Nanobody edits against bacterioferritin-associated ferredoxin

Target, bacterioferritin-associated ferredoxin from Bacillota: MASKGIICTTNNVEYLAFRKAQIGGARTLEELKAVTGACGECEGCKENVDYIMTMLCGCKTVTFQDVLTAISNGAETADQVSEITGAGTDCGKCKALVANVIELGR

Starting nanobody binder, numbered sequentially along the chain: QVQLQESGGGTVQPGGSLKLSCSAAPEFTLSNYNVGWFRQAPGQEREFVAGIIMRRDSTYYADSVKGRFTISRDNAMNAVYLQMNSVKAEDTAVYYCAAEDGDLFLLYDSDYDYWGQGTQVTVSS

Structure prediction before any mutation:
Amino acid sequence: MASKGIICTTNNVEYLAFRKAQIGGARTLEELKAVTGACGECEGCKENVDYIMTMLCGCKTVTFQDVLTAISNGAETADQVSEITGAGTDCGKCKALVANVIELGR
Amino acid sequence: QVQLQESGGGTVQPGGSLKLSCSAAPEFTLSNYNVGWFRQAPGQEREFVAGIIMRRDSTYYADSVKGRFTISRDNAMNAVYLQMNSVKAEDTAVYYCAAEDGDLFLLYDSDYDYWGQGTQVTVSS
């Protein structure tokens, strides 16, 4: 079985499913469990889900809170947030999350 | 082509210690990767031993080695180490280092993209 990026080993929920849920607006553990089907209790969930909920861009160590702070200080676009925080400048994968945070304010 | 290289394997008595090294070519900066140690004994599947998530500065261990093995890093040497203490006969295996571009706790060998050739550790009395 290809197991690339499995977070929830009980229910075989991949990392990308969590990020898709977040792009769809999920933020809390309960929202992520409901959207992804992750159990929240296996070792993979316990070790990773809090990090996934907090860290927006691991490549540049940019949290969801860092993005919210940039917005509160006047950033209005994903490009402005990226210039301030570094999000999406190295790996390029978190720009959709930045845009979602801007849209939702959360 | 990225290459990982293990060193430090050999024969050690039960209760003894051995230090394994995993290094990479200069163009492959290990400190950007999740690095794991795996081992495979004859007739067994390859199993996770220990890992270090460089971006999170977090380490994690299989239950069978907790308290006996320590994973560490030296970014200046572009290396990751596995310090094996209080070794047992069941620790006899080929040890592999592996890397993947991520920051998550991953247990399966199929989650890792880059592999070394392996180094033999033999625990014998």

All structures and binding outcomes here are computer predictions, not measurements.

1. What happens when the binder's CDR3 receives F105V? Result: The modelled interface improves, and this mutant becomes the running best. F105 lies against target E43, G44 and E47. Valine keeps only the E47 packing, along with the backbone hydrogen bond to target N48, while binder S110 loses its bond to the backbone of target S3. These losses do not explain the gain, though a compact side chain may fit more easily beside the target helix.

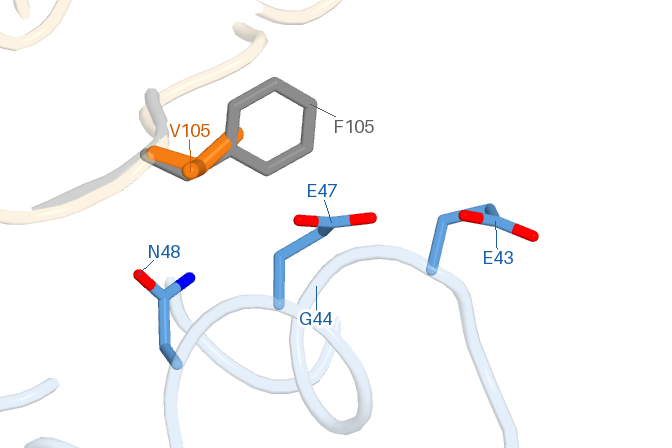
F105V beside target E43, G44, E47 and N48, with the old side chain gray, the new one orange and target residues blue. Each close-up shows one of several predicted models, with close polar atoms joined by dashes; the discussion ignores those that don't recur across predictions.

2. With V105 in place, how does Y60D in CDR2 with D111N in CDR3 fare? Result: The modelled interface deteriorates sharply. In the running best, Y60 hydrogen-bonds to target E43 and rests on E47, while binder D111 lies against target G5. The mutant cannot be placed reliably, so its contacts are unknown. An aspartate facing glutamates may be repelled, but either edit could be responsible.

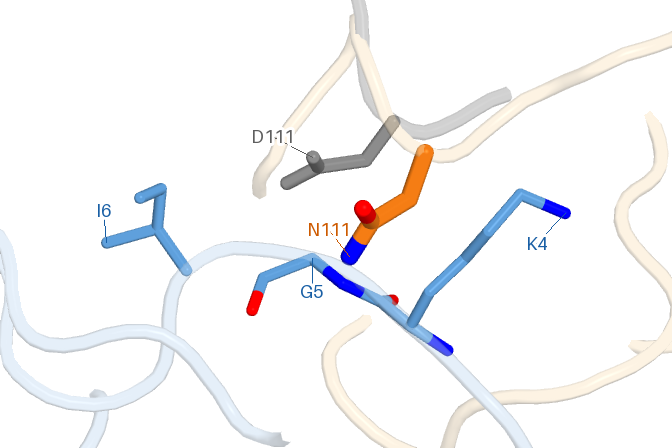
D111N, laid onto the earlier design's pose, near target K4, G5 and I6.

3. What if D111N is paired with D101F, also in CDR3? Result: Again the modelled interface deteriorates greatly, with no dependable binding arrangement. Before the edits, D101 only grazes target M1 and A2, and binder D111 meets target G5. The edit shared with the previous mutant suggests that the charge at 111 matters, although neither mutant isolates it.

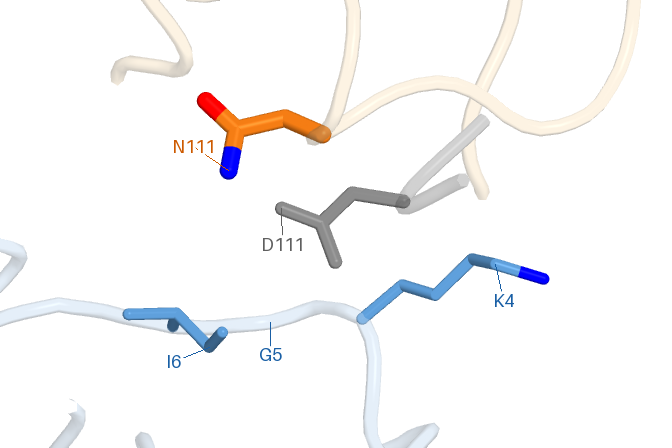
D111N with target K4, G5 and I6.

4. How does the binder respond to R56K in CDR2 and D113P in CDR3? Result: A large deterioration of the modelled interface follows. R56 normally hydrogen-bonds to the backbone of target E47 and leans on Y51, and binder D113 forms a salt bridge with target K4. The new contacts are uncertain, but lysine lacks arginine's flat hydrogen-bonding head, and proline both removes a charge and constrains the loop.

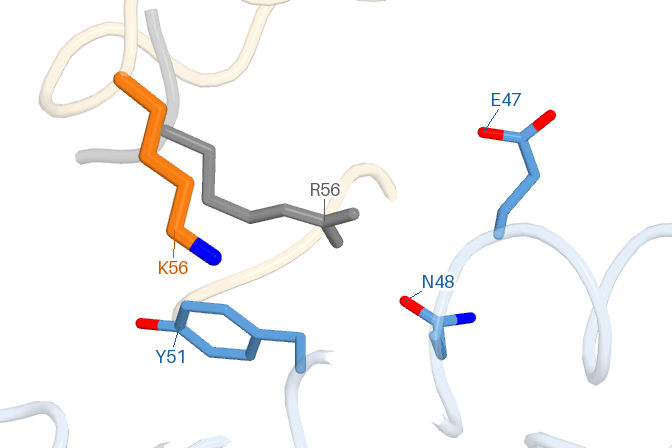
R56K, overlaid on the earlier design's pose, beside target E47, N48 and Y51.

5. What comes of R55Q in CDR2 together with L106M in CDR3? Result: The modelled interface deteriorates severely, and no trustworthy pose emerges. R55 has only glancing contact with target M1, G58 and C59, while binder L106 sits against target G5. The edits remove a positive charge and introduce a more flexible hydrophobic chain, but the modest original contacts do not explain so large a loss.

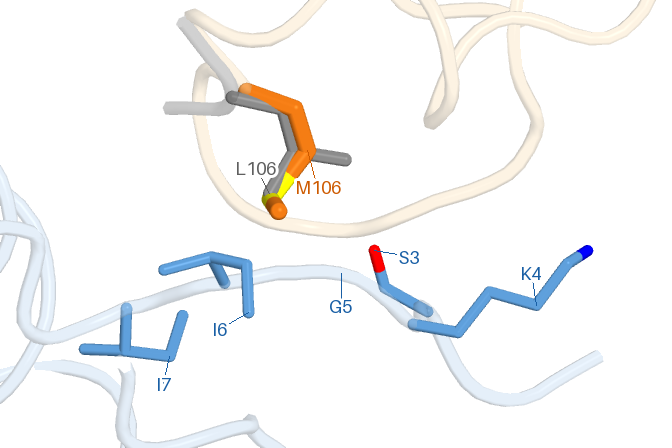
L106M, laid onto the earlier design's pose, along target S3 to I7.

6. What does L104W in CDR3 do on its own? Result: It makes the modelled interface deteriorate greatly. L104 nestles among target I7, Y15, N48, Y51 and I52, a largely hydrophobic pocket. The tryptophan mutant has no reliable placement, and a reasonable inference is that its double ring is too bulky for this space.

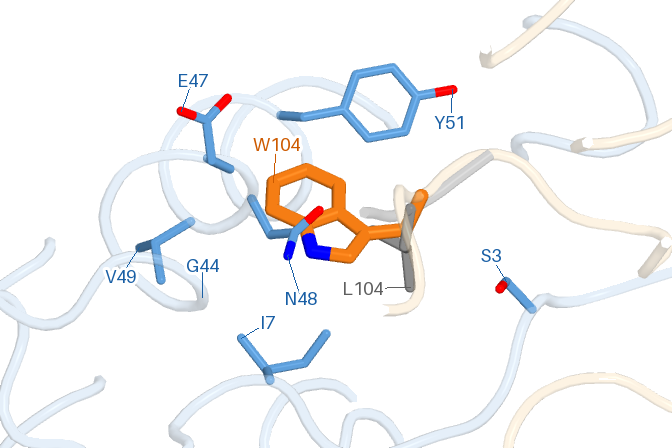
L104W, overlaid on the earlier design's pose, with target residues including I7, N48 and Y51.

7. What is the effect of R56K in CDR2 with L104A and Y108F in CDR3? Result: The modelled interface deteriorates heavily, leaving the binder's position unresolved. Alanine would fill less of the target pocket around I7, Y15 and I52 than leucine does. However, the mutant also alters binder R56, which engages target E47 and Y51, and takes the hydroxyl from binder Y108, which lies on target I6 and T9. An underfilled pocket is only one possible cause.

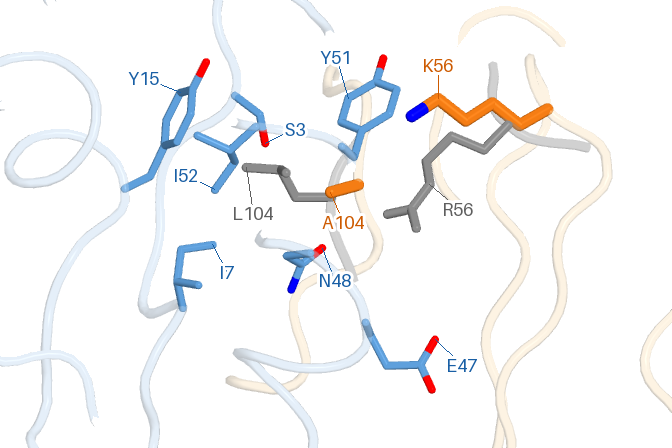
L104A and R56K, laid onto the earlier design's pose, near target I7, Y15, E47, N48, Y51 and I52.

8. How do Y60H in CDR2 and G102S and Y108L in CDR3 act together? Result: The modelled interface improves greatly, and all three edits join the running best. H60 lies against target E43 and E47 and hydrogen-bonds to E47, whereas tyrosine bonds to E43. Binder L108 keeps the packing against target I6 and T9, so that contact needs no aromatic ring. Binder position 102 has no lasting target contact before or after. Elsewhere, binder D111 gains a hydrogen bond to the backbone of target I6, and binder D103 reaches target M1. Binder R56 loses its bond to target E47, and binder L106 leaves target G5. The loops may settle better overall, but no single edit can take the credit.

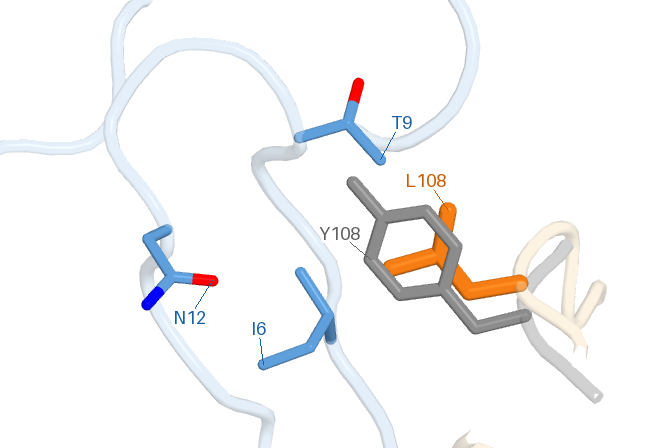
Y108L beside target I6, T9 and N12.

9. Starting from this running best, what follows from L104I and D111A in CDR3? Result: The modelled interface deteriorates markedly. Isoleucine still touches target I7, Y15 and Y51 but loses N48 and I52, perhaps because its shape differs from leucine's. Binder A111 gives up the packing on target G5 and the bond to the I6 backbone, and merely brushes K4. A new hydrogen bond from binder D103 to target Y15 does not compensate.

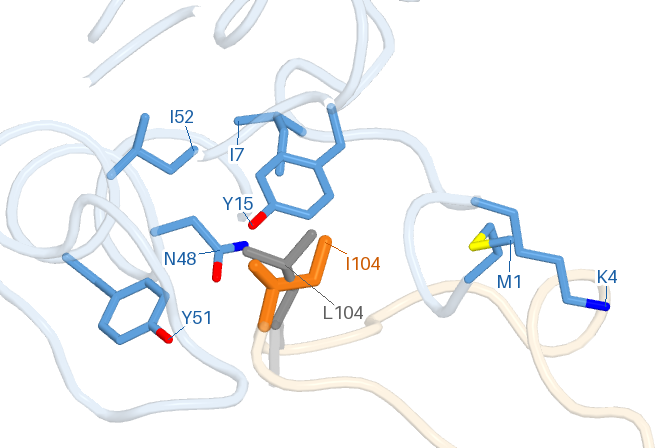
L104I among target I7, Y15, N48, Y51 and I52.

10. What about H60R in CDR2 with D113W in CDR3? Result: There is a steep deterioration in the modelled interface. R60 forms a salt bridge with target E47 but loses histidine's contact with E43. Binder W113 forfeits the salt bridge to target K4 and finds no stable partner. Binder D103 also leaves target M1, and binder L108 leaves target T9. Losing the charge pair at K4 may outweigh gaining one at E47.

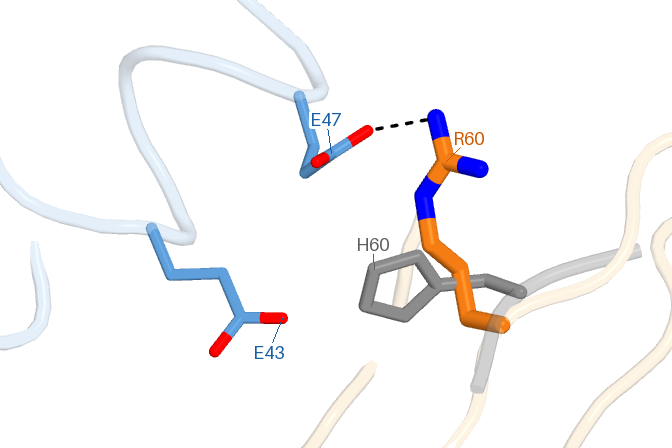
H60R facing target E43 and E47.

11. What happens when H60Y restores the CDR2 tyrosine and L108P enters CDR3? Result: The modelled interface deteriorates drastically, with no convincing pose. The edits replace the histidine facing target E43 and E47 and the leucine covering target I6 and T9. Since earlier designs adopt a pose with Y60, proline's restriction of the binder backbone is the likelier cause, though this is not tested separately.

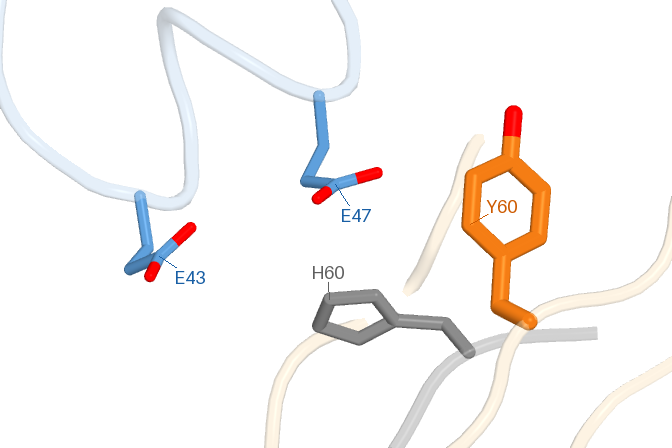
H60Y next to target E43 and E47.

12. How does CDR3 take E100D, V105I and D111L? Result: The modelled interface deteriorates by a wide margin, and the new contacts cannot be established. In the running best, binder E100 skims target K4, binder V105 engages target E47 and N48, and binder D111 meets target G5 and the I6 backbone. The first two edits are conservative, while a leucine side chain at 111 cannot hydrogen-bond, making it a plausible but unproven culprit.

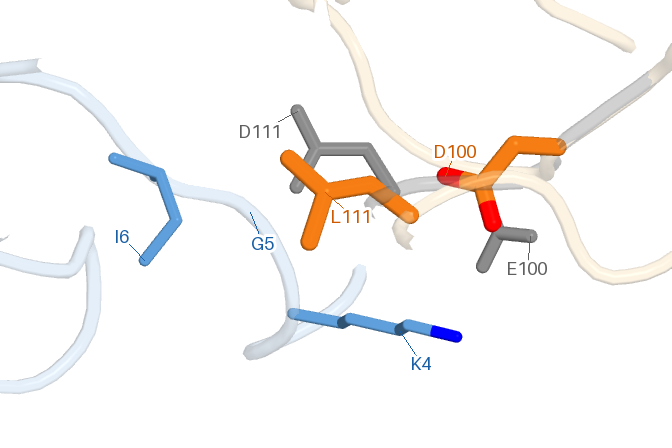
D111L and E100D, overlaid on the earlier design's pose, near target K4, G5 and I6.

13. What does the single CDR3 edit Y112R bring? Result: The modelled interface deteriorates strongly, and the mutant finds no dependable placement. Y112 hardly touches target K4, so lost contacts do not explain the result. Arginine might repel that lysine, or the tyrosine might support the binder's own loop.

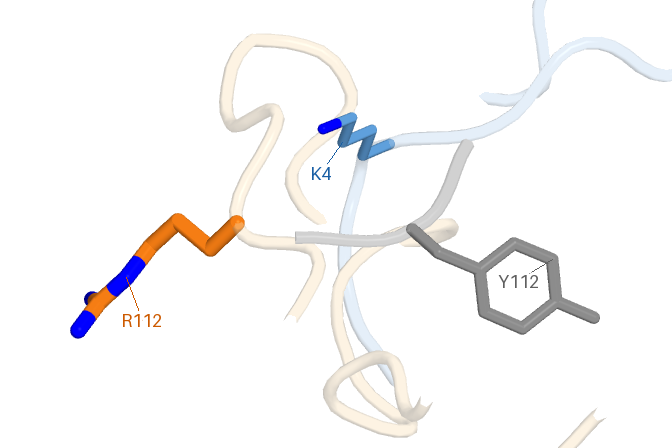
Y112R, laid onto the earlier design's pose, near target K4.

14. What is the outcome of D101E with L104V, both in CDR3? Result: The modelled interface improves, and both edits are carried into the running best. Though smaller than leucine, V104 retains the contacts with target I7, Y15, N48, Y51 and I52. Binder position 101 goes from grazing target A2 to having no persistent contact. The gains appear next door: binder E100 now lies against target K4 and forms a salt bridge with it, and binder D103 adds a hydrogen bond to target Y15. Either edit, or both, may let the loop sit more favorably.

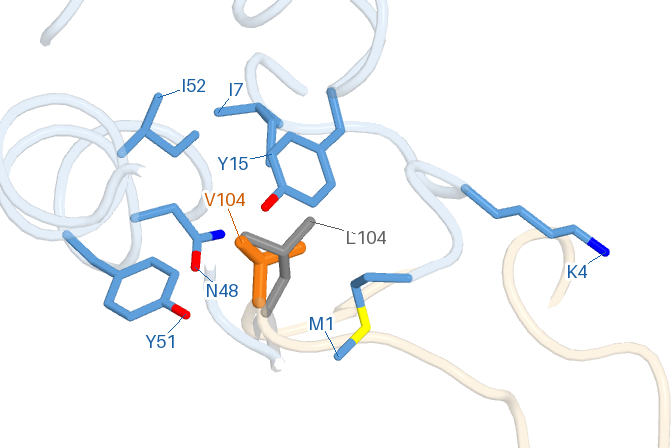
L104V among target I7, Y15, N48, Y51 and I52.

15. How does this running best respond to R56Y in CDR2 and D103L in CDR3? Result: Its modelled interface deteriorates severely, and no reliable pose remains. Beforehand, R56 rests on target Y51, and binder D103 both touches and hydrogen-bonds to target Y15 and Y51. A carboxylate can accept bonds from tyrosine hydroxyls and a leucine side chain cannot, which may explain the loss, although R56Y could contribute.

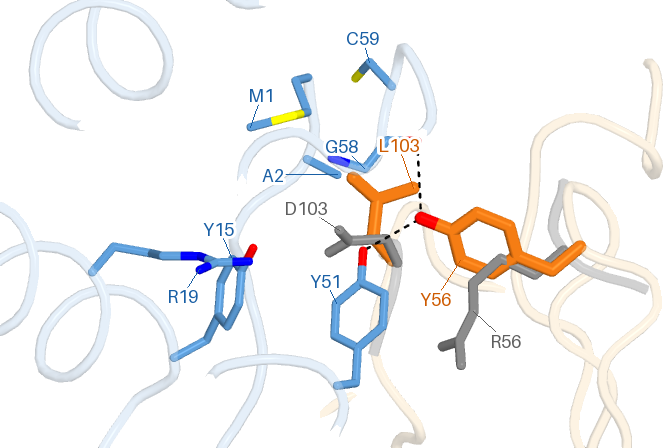
D103L and R56Y with target residues including Y15, R19 and Y51.

16. What do the CDR3 edits V104L, L107K and L108H produce? Result: The modelled interface deteriorates. L104 keeps target Y15, N48 and I52 but loses I7 and Y51, and binder H108 trades packing on target I6 and T9 for a faint touch on T9. Binder D103 also separates from target Y15, and binder V105 loses its packing against target N48. Binder K107 replaces leucine's packing on target E43 with salt bridges to E43 and E47, but these apparently do not offset the losses.

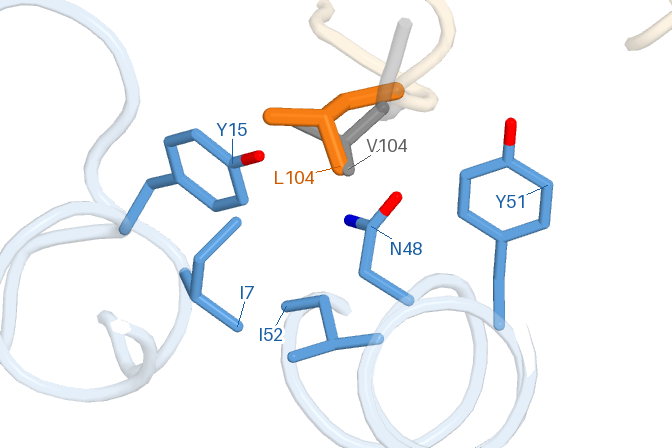
V104L surrounded by target I7, Y15, N48, Y51 and I52.

17. What happens when D103R alone reverses a charge in CDR3? Result: A major deterioration of the modelled interface follows. Arginine abandons aspartate's hydrogen bonds and packing with target Y15 and Y51 and lies against G58 instead. Binder E100 loses its hold on target K4, and binder V104 loses target N48. New packing of binder H60 on target E47 and binder L106 on target G5 does not make up for this. The tyrosines appear to favor a short hydrogen-bond acceptor.

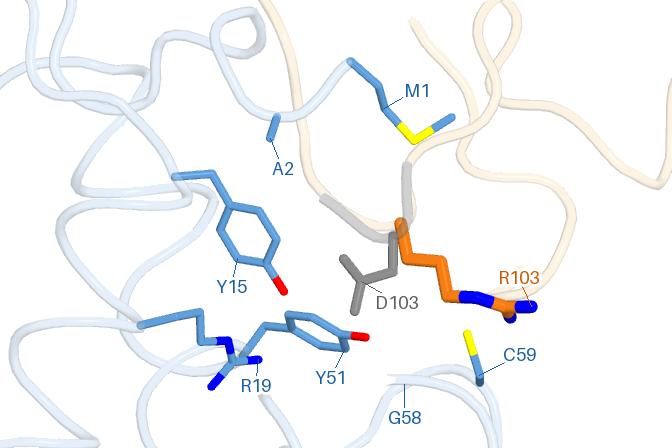
D103R with target residues including Y15, R19, Y51 and G58.

18. What does L107V in CDR3 do? Result: The modelled interface deteriorates, so the running best keeps leucine. L107 rests against target E43, whereas valine only skims E43 and T9. Binder L106 gains contact with target G5, but valine at 107 seems too short to preserve the packing on the glutamate.

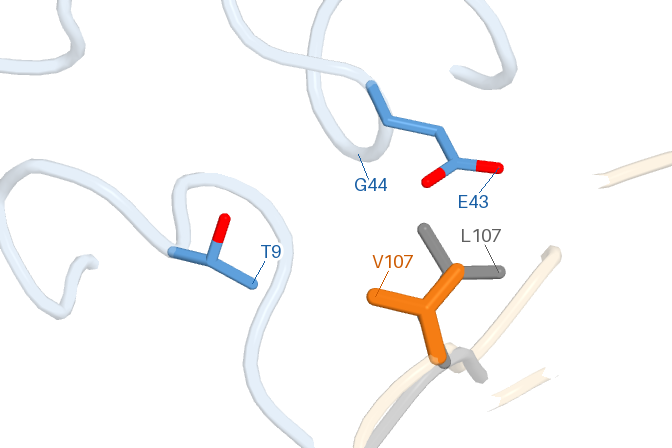
L107V near target T9, E43 and G44.

The overall best is mutant 14, which carries Y60H, D101E, G102S, L104V, F105V and Y108L. Its modelled interface improves greatly on the starting design's and is predicted with moderate confidence.

Final sequence: QVQLQESGGGTVQPGGSLKLSCSAAPEFTLSNYNVGWFRQAPGQEREFVAGIIMRRDSTHYADSVKGRFTISRDNAMNAVYLQMNSVKAEDTAVYYCAAEESDVVLLLDSDYDYWGQGTQVTVSS

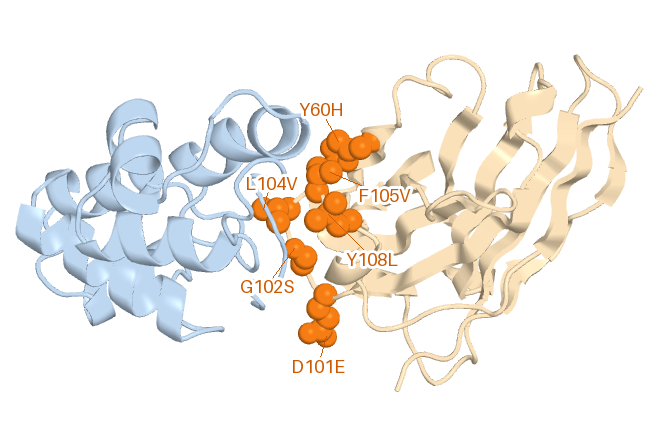
The whole final complex, with the target pale blue, the binder pale orange and side chains that differ from the start shown as orange spheres.

The predictions favor an interface carried mainly by CDR3, with aliphatic side chains of well-matched size. Binder V104 occupies the pocket formed by target I7, Y15, N48, Y51 and I52. Valine is preferred to phenylalanine at binder position 105, against target E47 and N48, while position 107 appears to need leucine's reach to meet target E43. Binder L108 covers target I6 and T9. The preferences at 105 and 107 rest on single edits, whereas V104 and L108 arrive alongside other changes, as do H60, E101 and S102, which make no steady target contact in the final model.

Around this core, the predictions favor acidic binder residues with specific partners: D103 for target Y15 and Y51, D111 for the backbone of target I6, and E100 and D113 for target K4. Binder R56 adds packing on target Y51. Binder framework residue D63 sits near the like charge of target E43, a possible liability that remains untested.

The clearest things to avoid in the binder are tryptophan at 104, arginine at 103 or 112, and valine at 107. Every mutant that replaces R56, D111 or D113, or puts proline into CDR3, also has a much poorer modelled interface, though always in combination with other edits. In these predictions, a new salt bridge to the target's acidic helix does not pay when established contacts are lost elsewhere.